# Nanobody variants against a Vibrionaceae DUF2750 domain-containing protein

Target, a DUF2750 domain-containing protein from Vibrionaceae: MKTDQSTPVEHFVDVSRQSGTIWGLHCKDGWVICDSAIYEKTDVMPFWSSREAAARHCIDEWSEFSPMAIPLKEFVNEWLVDLSNEAVMLGPDWGSDLCGEEVEPFDLMQRYLNVANFQ

Starting nanobody (numbered sequentially, as is the target): QVQLQESGGGLVQAGGSLRLSCAASGGDSSLGPMAWFRQAPGKAREFAAGIMRITGRTDYEDSVKGRFTISRDNAKNTMYLQMNSLKPEDTAVYYCAAARAGKGVTLYSEEDYDYWGKGTQVTVSS

Backbone model:
Amino acid sequence: MKTDQSTPVEHFVDVSRQSGTIWGLHCKDGWVICDSAIYEKTDVMPFWSSREAAARHCIDEWSEFSPMAIPLKEFVNEWLVDLSNEAVMLGPDWGSDLCGEEVEPFDLMQRYLNVANFQ
Amino acid sequence: QVQLQESGGGLVQAGGSLRLSCAASGGDSSLGPMAWFRQAPGKAREFAAGIMRITGRTDYEDSVKGRFTISRDNAKNTMYLQMNSLKPEDTAVYYCAAARAGKGVTLYSEEDYDYWGKGTQVTVSS
Repeated sequence: MKTDQSTPVEHFVDVSRQSGTIWGLHCKDGWVICDSAIYEKTDVMPFWSSREAAARHCIDEWSEFSPMAIPLKEFVNEWLVDLSNEAVMLGPDWGSDLCGEEVEPFDLMQRYLNVANFQ
Repeated sequence: QVQLQESGGGLVQAGGSLRLSCAASGGDSSLGPMAWFRQAPGKAREFAAGIMRITGRTDYEDSVKGRFTISRDNAKNTMYLQMNSLKPEDTAVYYCAAARAGKGVTLYSEEDYDYWGKGTQVTVSS
């Protein structure tokens, strides 16, 4: 349940901005990618704002994966661009249901860039 | 610097098969989209097949659809082109190409690729 003060995507951005790190789930064969629960024929890639949040999901079908860090600058400048180009949505800080909010990479990129522009 | 090395070319009879490999080495950055281009004698270099980094979506030039299959192994930084049912018209130098991660390219636009191999000759005899 979202709070009035912070949505999942707002929390994801705030925490990752402070730590400088984004976490995905990775194995030797690649990264976790899921089918969208919202959009037909659409892939979603989940990311977490902390290692611990990501690690909770390394069970069952994802047991071969482990958390892997992505520097925030690389995430914003490279990952979000590539995800947008490939029409992949983001799942920020998904919980135990292995689903949640799905965000367009461009919208997420704008959130990071707007914060940088306050400098 | 990223270096791309093709292998697997050679001489084959029409109807035969070859498997090309492109190994990426050097550099410290992830590669984005990768593709095979080919250049027949006296012709411009043309897109043959391409593959996206994240989803693995592929695209193929019409004349090779159903006969060629592109794949990549991101753990080995290697891309492959399985070429089946080869025709004399497939005779060309095949070039491996890769774009930097975060560049946001289409698969078929030659000018969007940053790194190129030296090419490998494929010759299909009738």

All structures and binding effects described here were computed, not measured in a laboratory.

## 1. Mutant I54W/R57K/V105S

The I54W/R57K/V105S mutant was predicted to bind better than the starting design. In CDR2, I54 had packed against target W79, D82, L83 and E86. The larger W54 gave up D82 but reached W31 and M45, suggesting a hydrophobic patch with room to spare. K57 lost arginine's hydrogen bond to the target E86 backbone, and binder R53 lost its salt bridge to D82. In CDR3, S105 kept valine's backbone hydrogen bond to target N85. No change was isolated, and all three were carried forward.

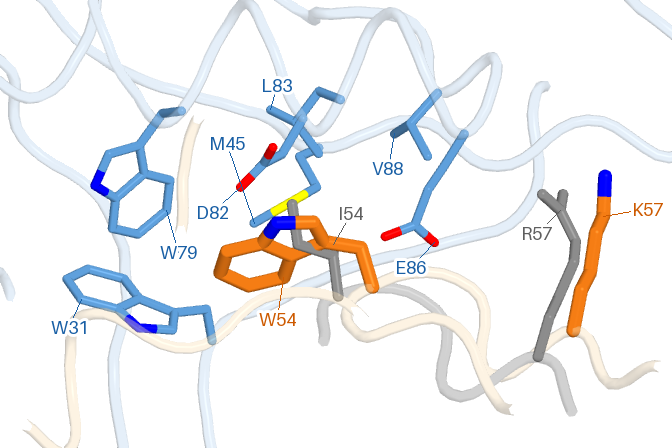
I54W and R57K near target W31, M45, W79 and E86, with old side chains gray, new ones orange and target residues blue. Only one of the repeated predictions is pictured each time, with dashes for its possible hydrogen bonds; the text goes by what most predictions agree on, which may be fewer bonds.

## 2. Mutant M52Y/W54I/A101S/K103S

Against the running best, the predicted binding of M52Y/W54I/A101S/K103S was superior. Y52 packed on target E86, as methionine had, and I54 resumed its original contacts. S101 settled against target E78, which alanine had only grazed, while S103, like lysine, hardly reached D82. Binder R53 regained its D82 salt bridge but lost a backbone hydrogen bond to E86, and binder T55 gained packing on I33 and E86. This mutant became the running best, so tryptophan at position 54 was not essential.

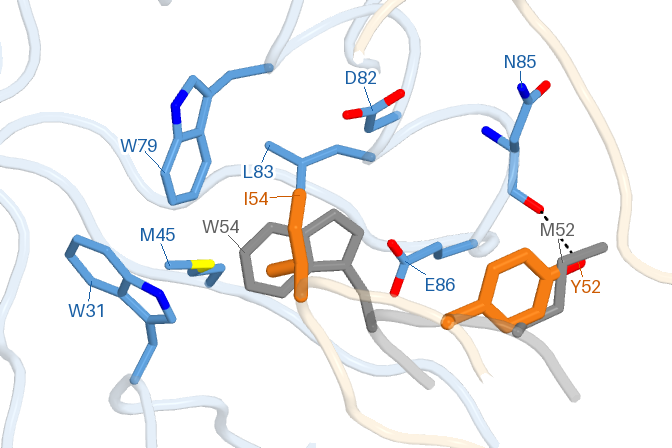
W54I and M52Y near target W79, D82, L83 and E86.

## 3. Mutant Y52F/S101E/G104M

When Y52F/S101E/G104M was applied, predicted binding went down. F52 still packed on target E86 and added N85. E101 placed a negative charge near target E74, E78 and D82, a plausible source of repulsion. M104 packed on target V81 but lost glycine's backbone hydrogen bond to N85, which bonded to the binder S103 backbone instead.

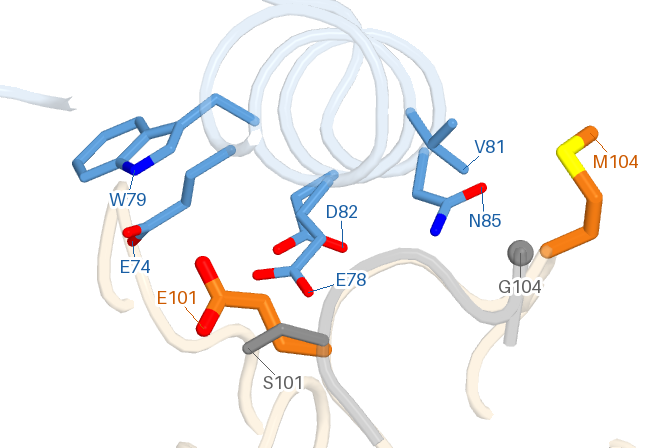
S101E and G104M near target E74, E78, V81, D82 and N85.

## 4. Mutant I54E/S101N/G104K/S105D

The computed verdict on I54E/S101N/G104K/S105D was strongly destabilizing for binding. The mutant could not be placed reliably, so its contacts were unknown. Glutamate probably suited neither the hydrophobic target W79 and L83 nor the acidic D82 and E86 around position 54. The CDR3 changes, at positions that had contacted target E78 and N85, may also have contributed.

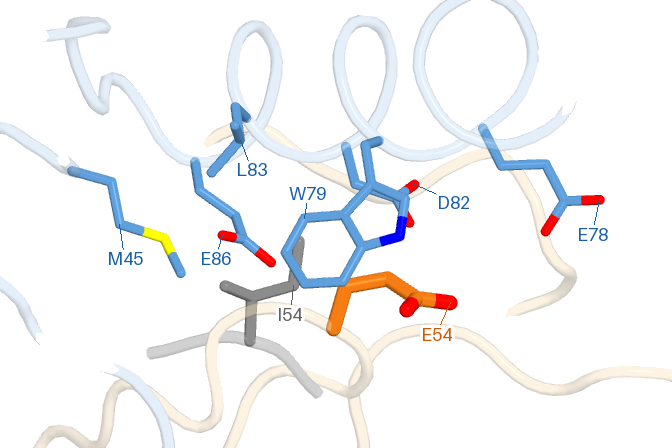
I54E with target W79, D82, L83 and E86.

## 5. Mutant I54K/G102A/G104E/S105L

With I54K/G102A/G104E/S105L, the binder was predicted to be a far looser partner. Again no dependable pose emerged. Lysine complemented the target's acidity in principle, but burying its charge against W79 and L83 would likely be costly. The mutant also replaced G102 and G104, whose backbones had bonded to target D82 and N85, so the cause remained unresolved.

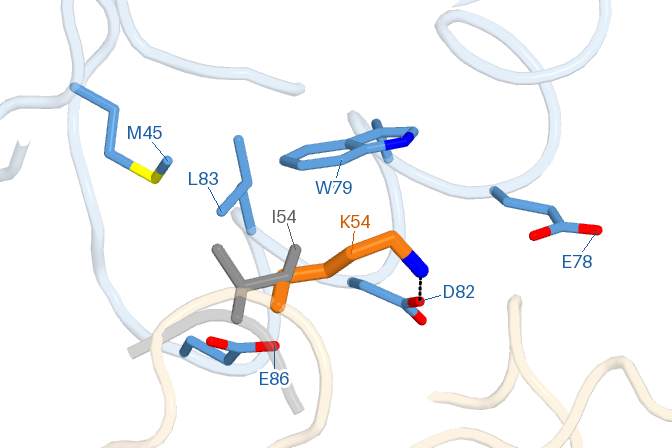
I54K with target W79, D82, L83 and E86.

## 6. Mutant P33V/Y52E

The P33V/Y52E mutant was predicted to bind far worse. E52 still packed on target E86 but brought like charges together, probably unfavorably. Binder T55 lost its packing on target I33 and E86, although R53 recovered its backbone bond to E86. Binder position 33, in CDR1, made no lasting contact as either residue, though an effect on loop shape was possible.

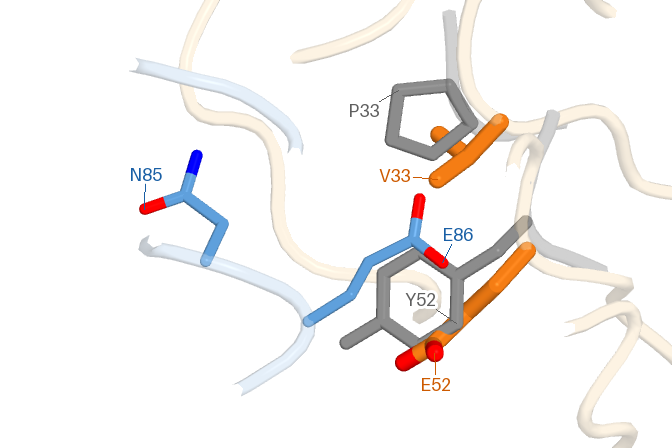
Y52E and P33V with target N85 and E86.

## 7. Mutant Y52F/K57L

Beside the running best, the modelled binding of Y52F/K57L was far inferior. F52 preserved the packing on target E86. In the running best, K57 formed a salt bridge with D43 on a target strand, whereas the uncharged L57 found no steady partner. That loss was the most visible explanation, but removal of the tyrosine hydroxyl could also have mattered.

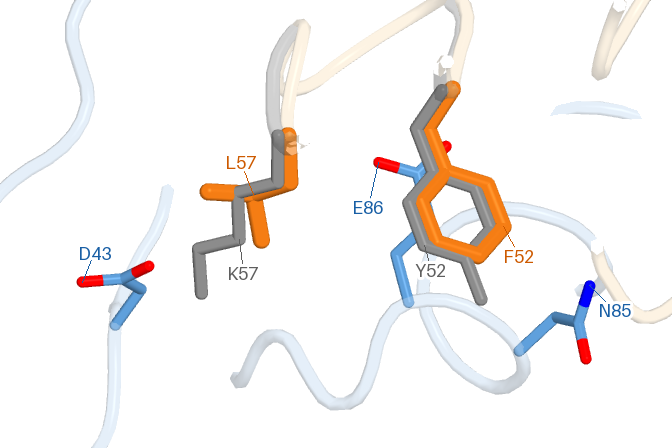
Y52F and K57L near target D43, N85 and E86.

## 8. Mutant G56M/S103G

On introducing G56M/S103G, predicted binding went up. Neither new residue made much contact: M56 only brushed target E86, as glycine had, and G103 lay lightly against V81, D82 and N85. Elsewhere, binder R53 regained its backbone hydrogen bond to E86 and S101 gained a hydrogen bond to D82, while S105 lost its backbone bond to N85. The benefit may therefore have come from how the loops settled. Both changes entered the running best.

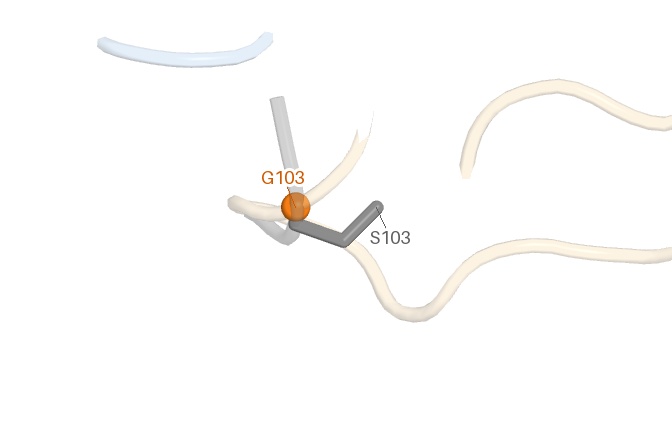
S103G, with no target residue close enough to be drawn.

## 9. Mutant S30R/A99I

S30R/A99I was computed to be destabilizing for binding. In CDR1, R30 gained packing and a salt bridge with target E74, where serine had made no steady contact. However, binder R53 lost its packing on target W79. Position 99 in CDR3 stayed away from the target, so any effect of the bulkier isoleucine was presumably indirect.

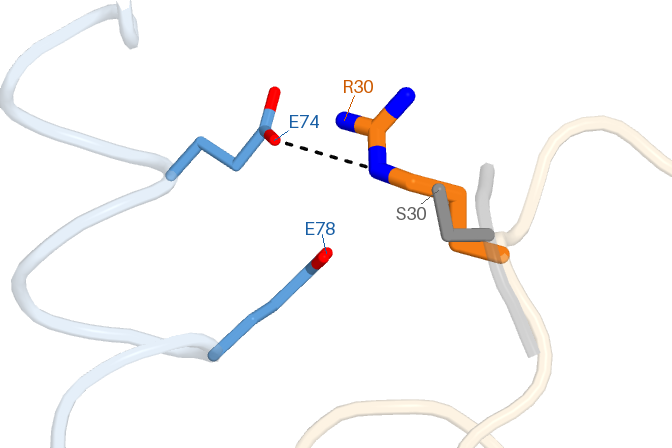
S30R near target E74 and E78.

## 10. Mutant S30R/P33A/L107I

S30R/P33A/L107I left the binder an essentially unchanged partner in the prediction. R30 packed on target E74 and formed salt bridges with E74 and E78, while binder positions 33 and 107 had no stable contact before or after. Neither mutant containing R30 improved, perhaps because exposed ion pairs gained little over hydration, or because the accompanying changes offset them. The running best was retained.

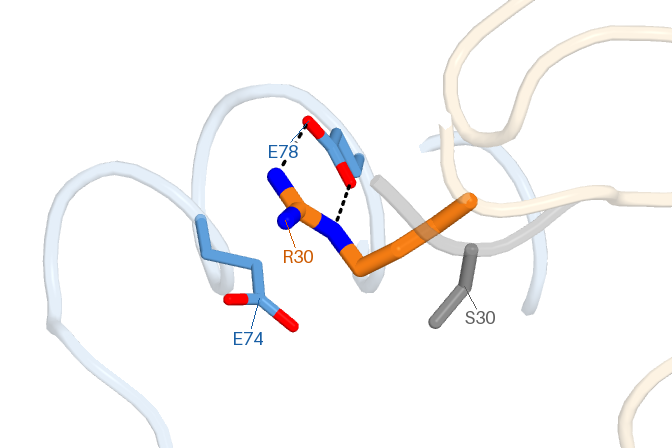
S30R with target E74 and E78.

## 11. Mutant Y52P/R53Y/I54Q/S101R

The Y52P/R53Y/I54Q/S101R mutant was expected to bind far worse. The pose shifted, although P52 still packed on target E86. Y53 lost arginine's packing on W79, salt bridge to D82 and backbone bond to E86. Q54 hydrogen-bonded to D82 but no longer packed on L83 or E86. Binder T55 lost its E86 packing, and G102 its D82 bond. New salt bridges from R101 to target E78 and D82 evidently did not compensate.

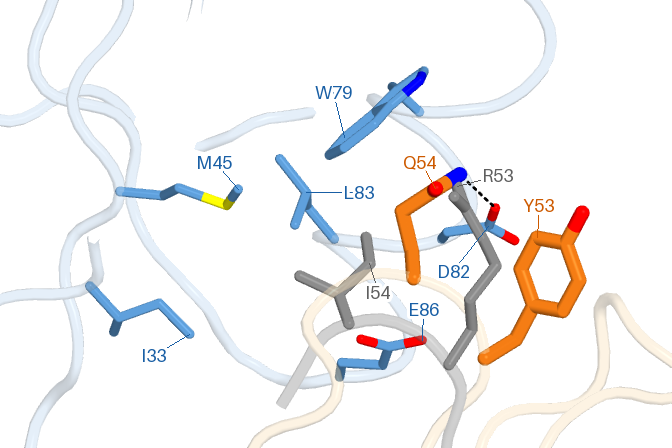
I54Q and R53Y near target W79, D82, L83 and E86.

## 12. Mutant Y52R/I54T

Compared with the running best, Y52R/I54T had far inferior predicted binding. Its position on the target was too uncertain to assign contacts. Threonine, smaller and more polar than isoleucine, probably covered target W79 and L83 poorly, in keeping with the other polar replacements at position 54. Any attraction between R52 and target E86 did not rescue the mutant.

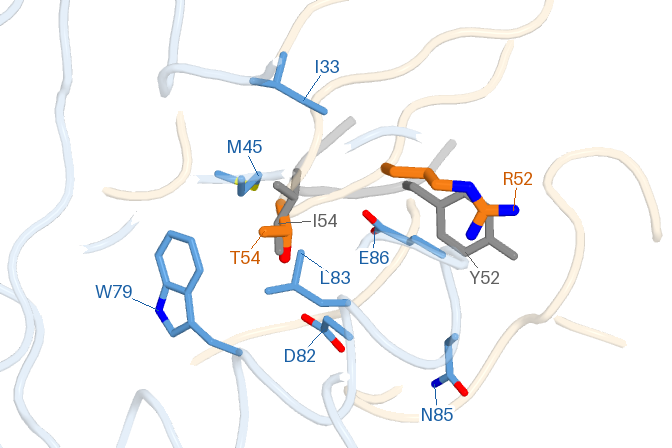
I54T and Y52R with target W79, L83, N85 and E86.

## 13. Mutant T55Q/S101G/G102N

With T55Q/S101G/G102N applied, predicted binding fell sharply. No trustworthy pose was obtained. T55 had held target E86 through packing and both backbone and side-chain hydrogen bonds, an arrangement the longer glutamine might not reproduce. G101 lacked the hydroxyl that serine could offer target D82, and N102 may have disturbed the neighboring backbone bond to that residue.

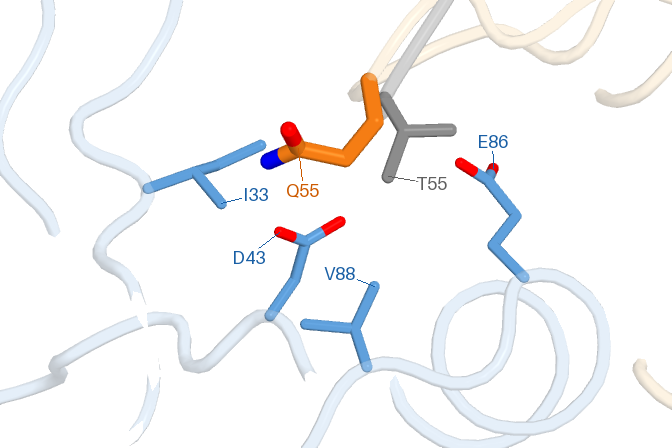
T55Q, laid onto the earlier design's pose, near target I33, D43, E86 and V88.

## 14. Mutant Y52M/G103K

The prediction classed Y52M/G103K as destabilizing for binding. Both changes restored starting residues. M52 packed on target E86 as tyrosine had, K103 only skimmed V81 and D82, and binder S105 even recovered its backbone bond to N85. The contacts did not explain the decline.

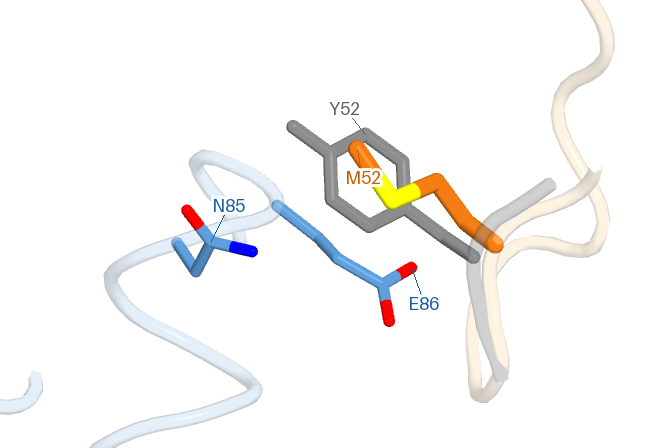
Y52M near target N85 and E86.

## 15. Mutant R53K/G102E/G103S

R53K/G102E/G103S made the binder a much looser partner in the model. K53 kept the salt bridge to target D82 and the backbone bond to E86 but lost the W79 packing, which arginine's flat guanidinium group probably suited better. E102 lost glycine's backbone bond to D82 and made only glancing contact with target N77 and V81. S103 gained a backbone bond to target N85 and had been tolerated earlier, making the other two changes likelier causes.

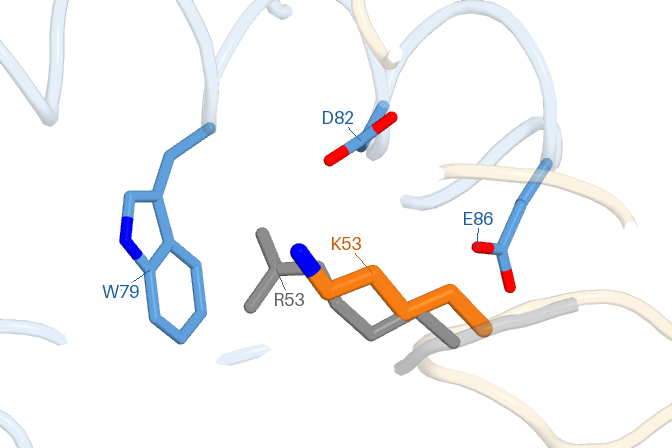
R53K near target W79, D82 and E86.

## Final design and target preferences

The best design overall was mutant 8, which differed from the start by M52Y/G56M/R57K/A101S/K103G/V105S. It had a confidently modelled interface and far better predicted binding than the starting nanobody.

Final sequence: QVQLQESGGGLVQAGGSLRLSCAASGGDSSLGPMAWFRQAPGKAREFAAGIYRITMKTDYEDSVKGRFTISRDNAKNTMYLQMNSLKPEDTAVYYCAAARSGGGSTLYSEEDYDYWGKGTQVTVSS

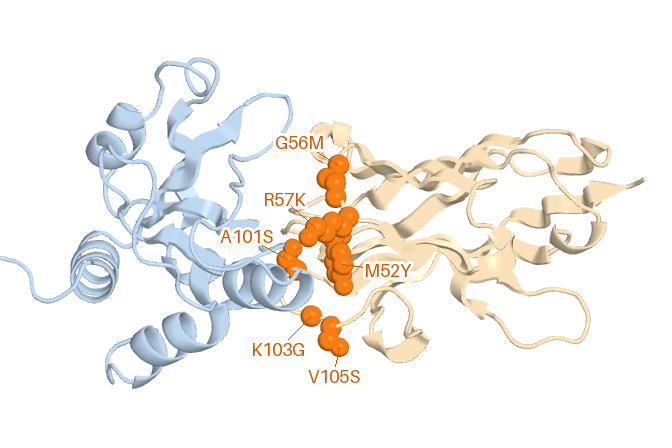
The whole final complex, with the target pale blue, the binder pale orange and side chains that differ from the start as orange spheres.

The predictions favored a binder that met the acidic, partly hydrophobic target surface from E78 to E86 mainly through CDR2. Position 54 suited a hydrophobic side chain, isoleucine or tryptophan, against target W79 and L83. Arginine at 53 both paired with D82 and packed on W79. Y52 and T55 lay against target E86, and K57 supplied a positive charge for D43. In CDR3, the predictions favored small residues, with S101 and G102 hydrogen-bonding to target D82 and glycine at 103 and 104.

They disfavored polar or charged residues at 54, acidic residues near the target's carboxylates, replacement of G102, and loss of Y52, R53 or K57. Added salt bridges from positions 30 or 101 brought no net predicted gain. Because every mutant combined several changes, these preferences remained inferences.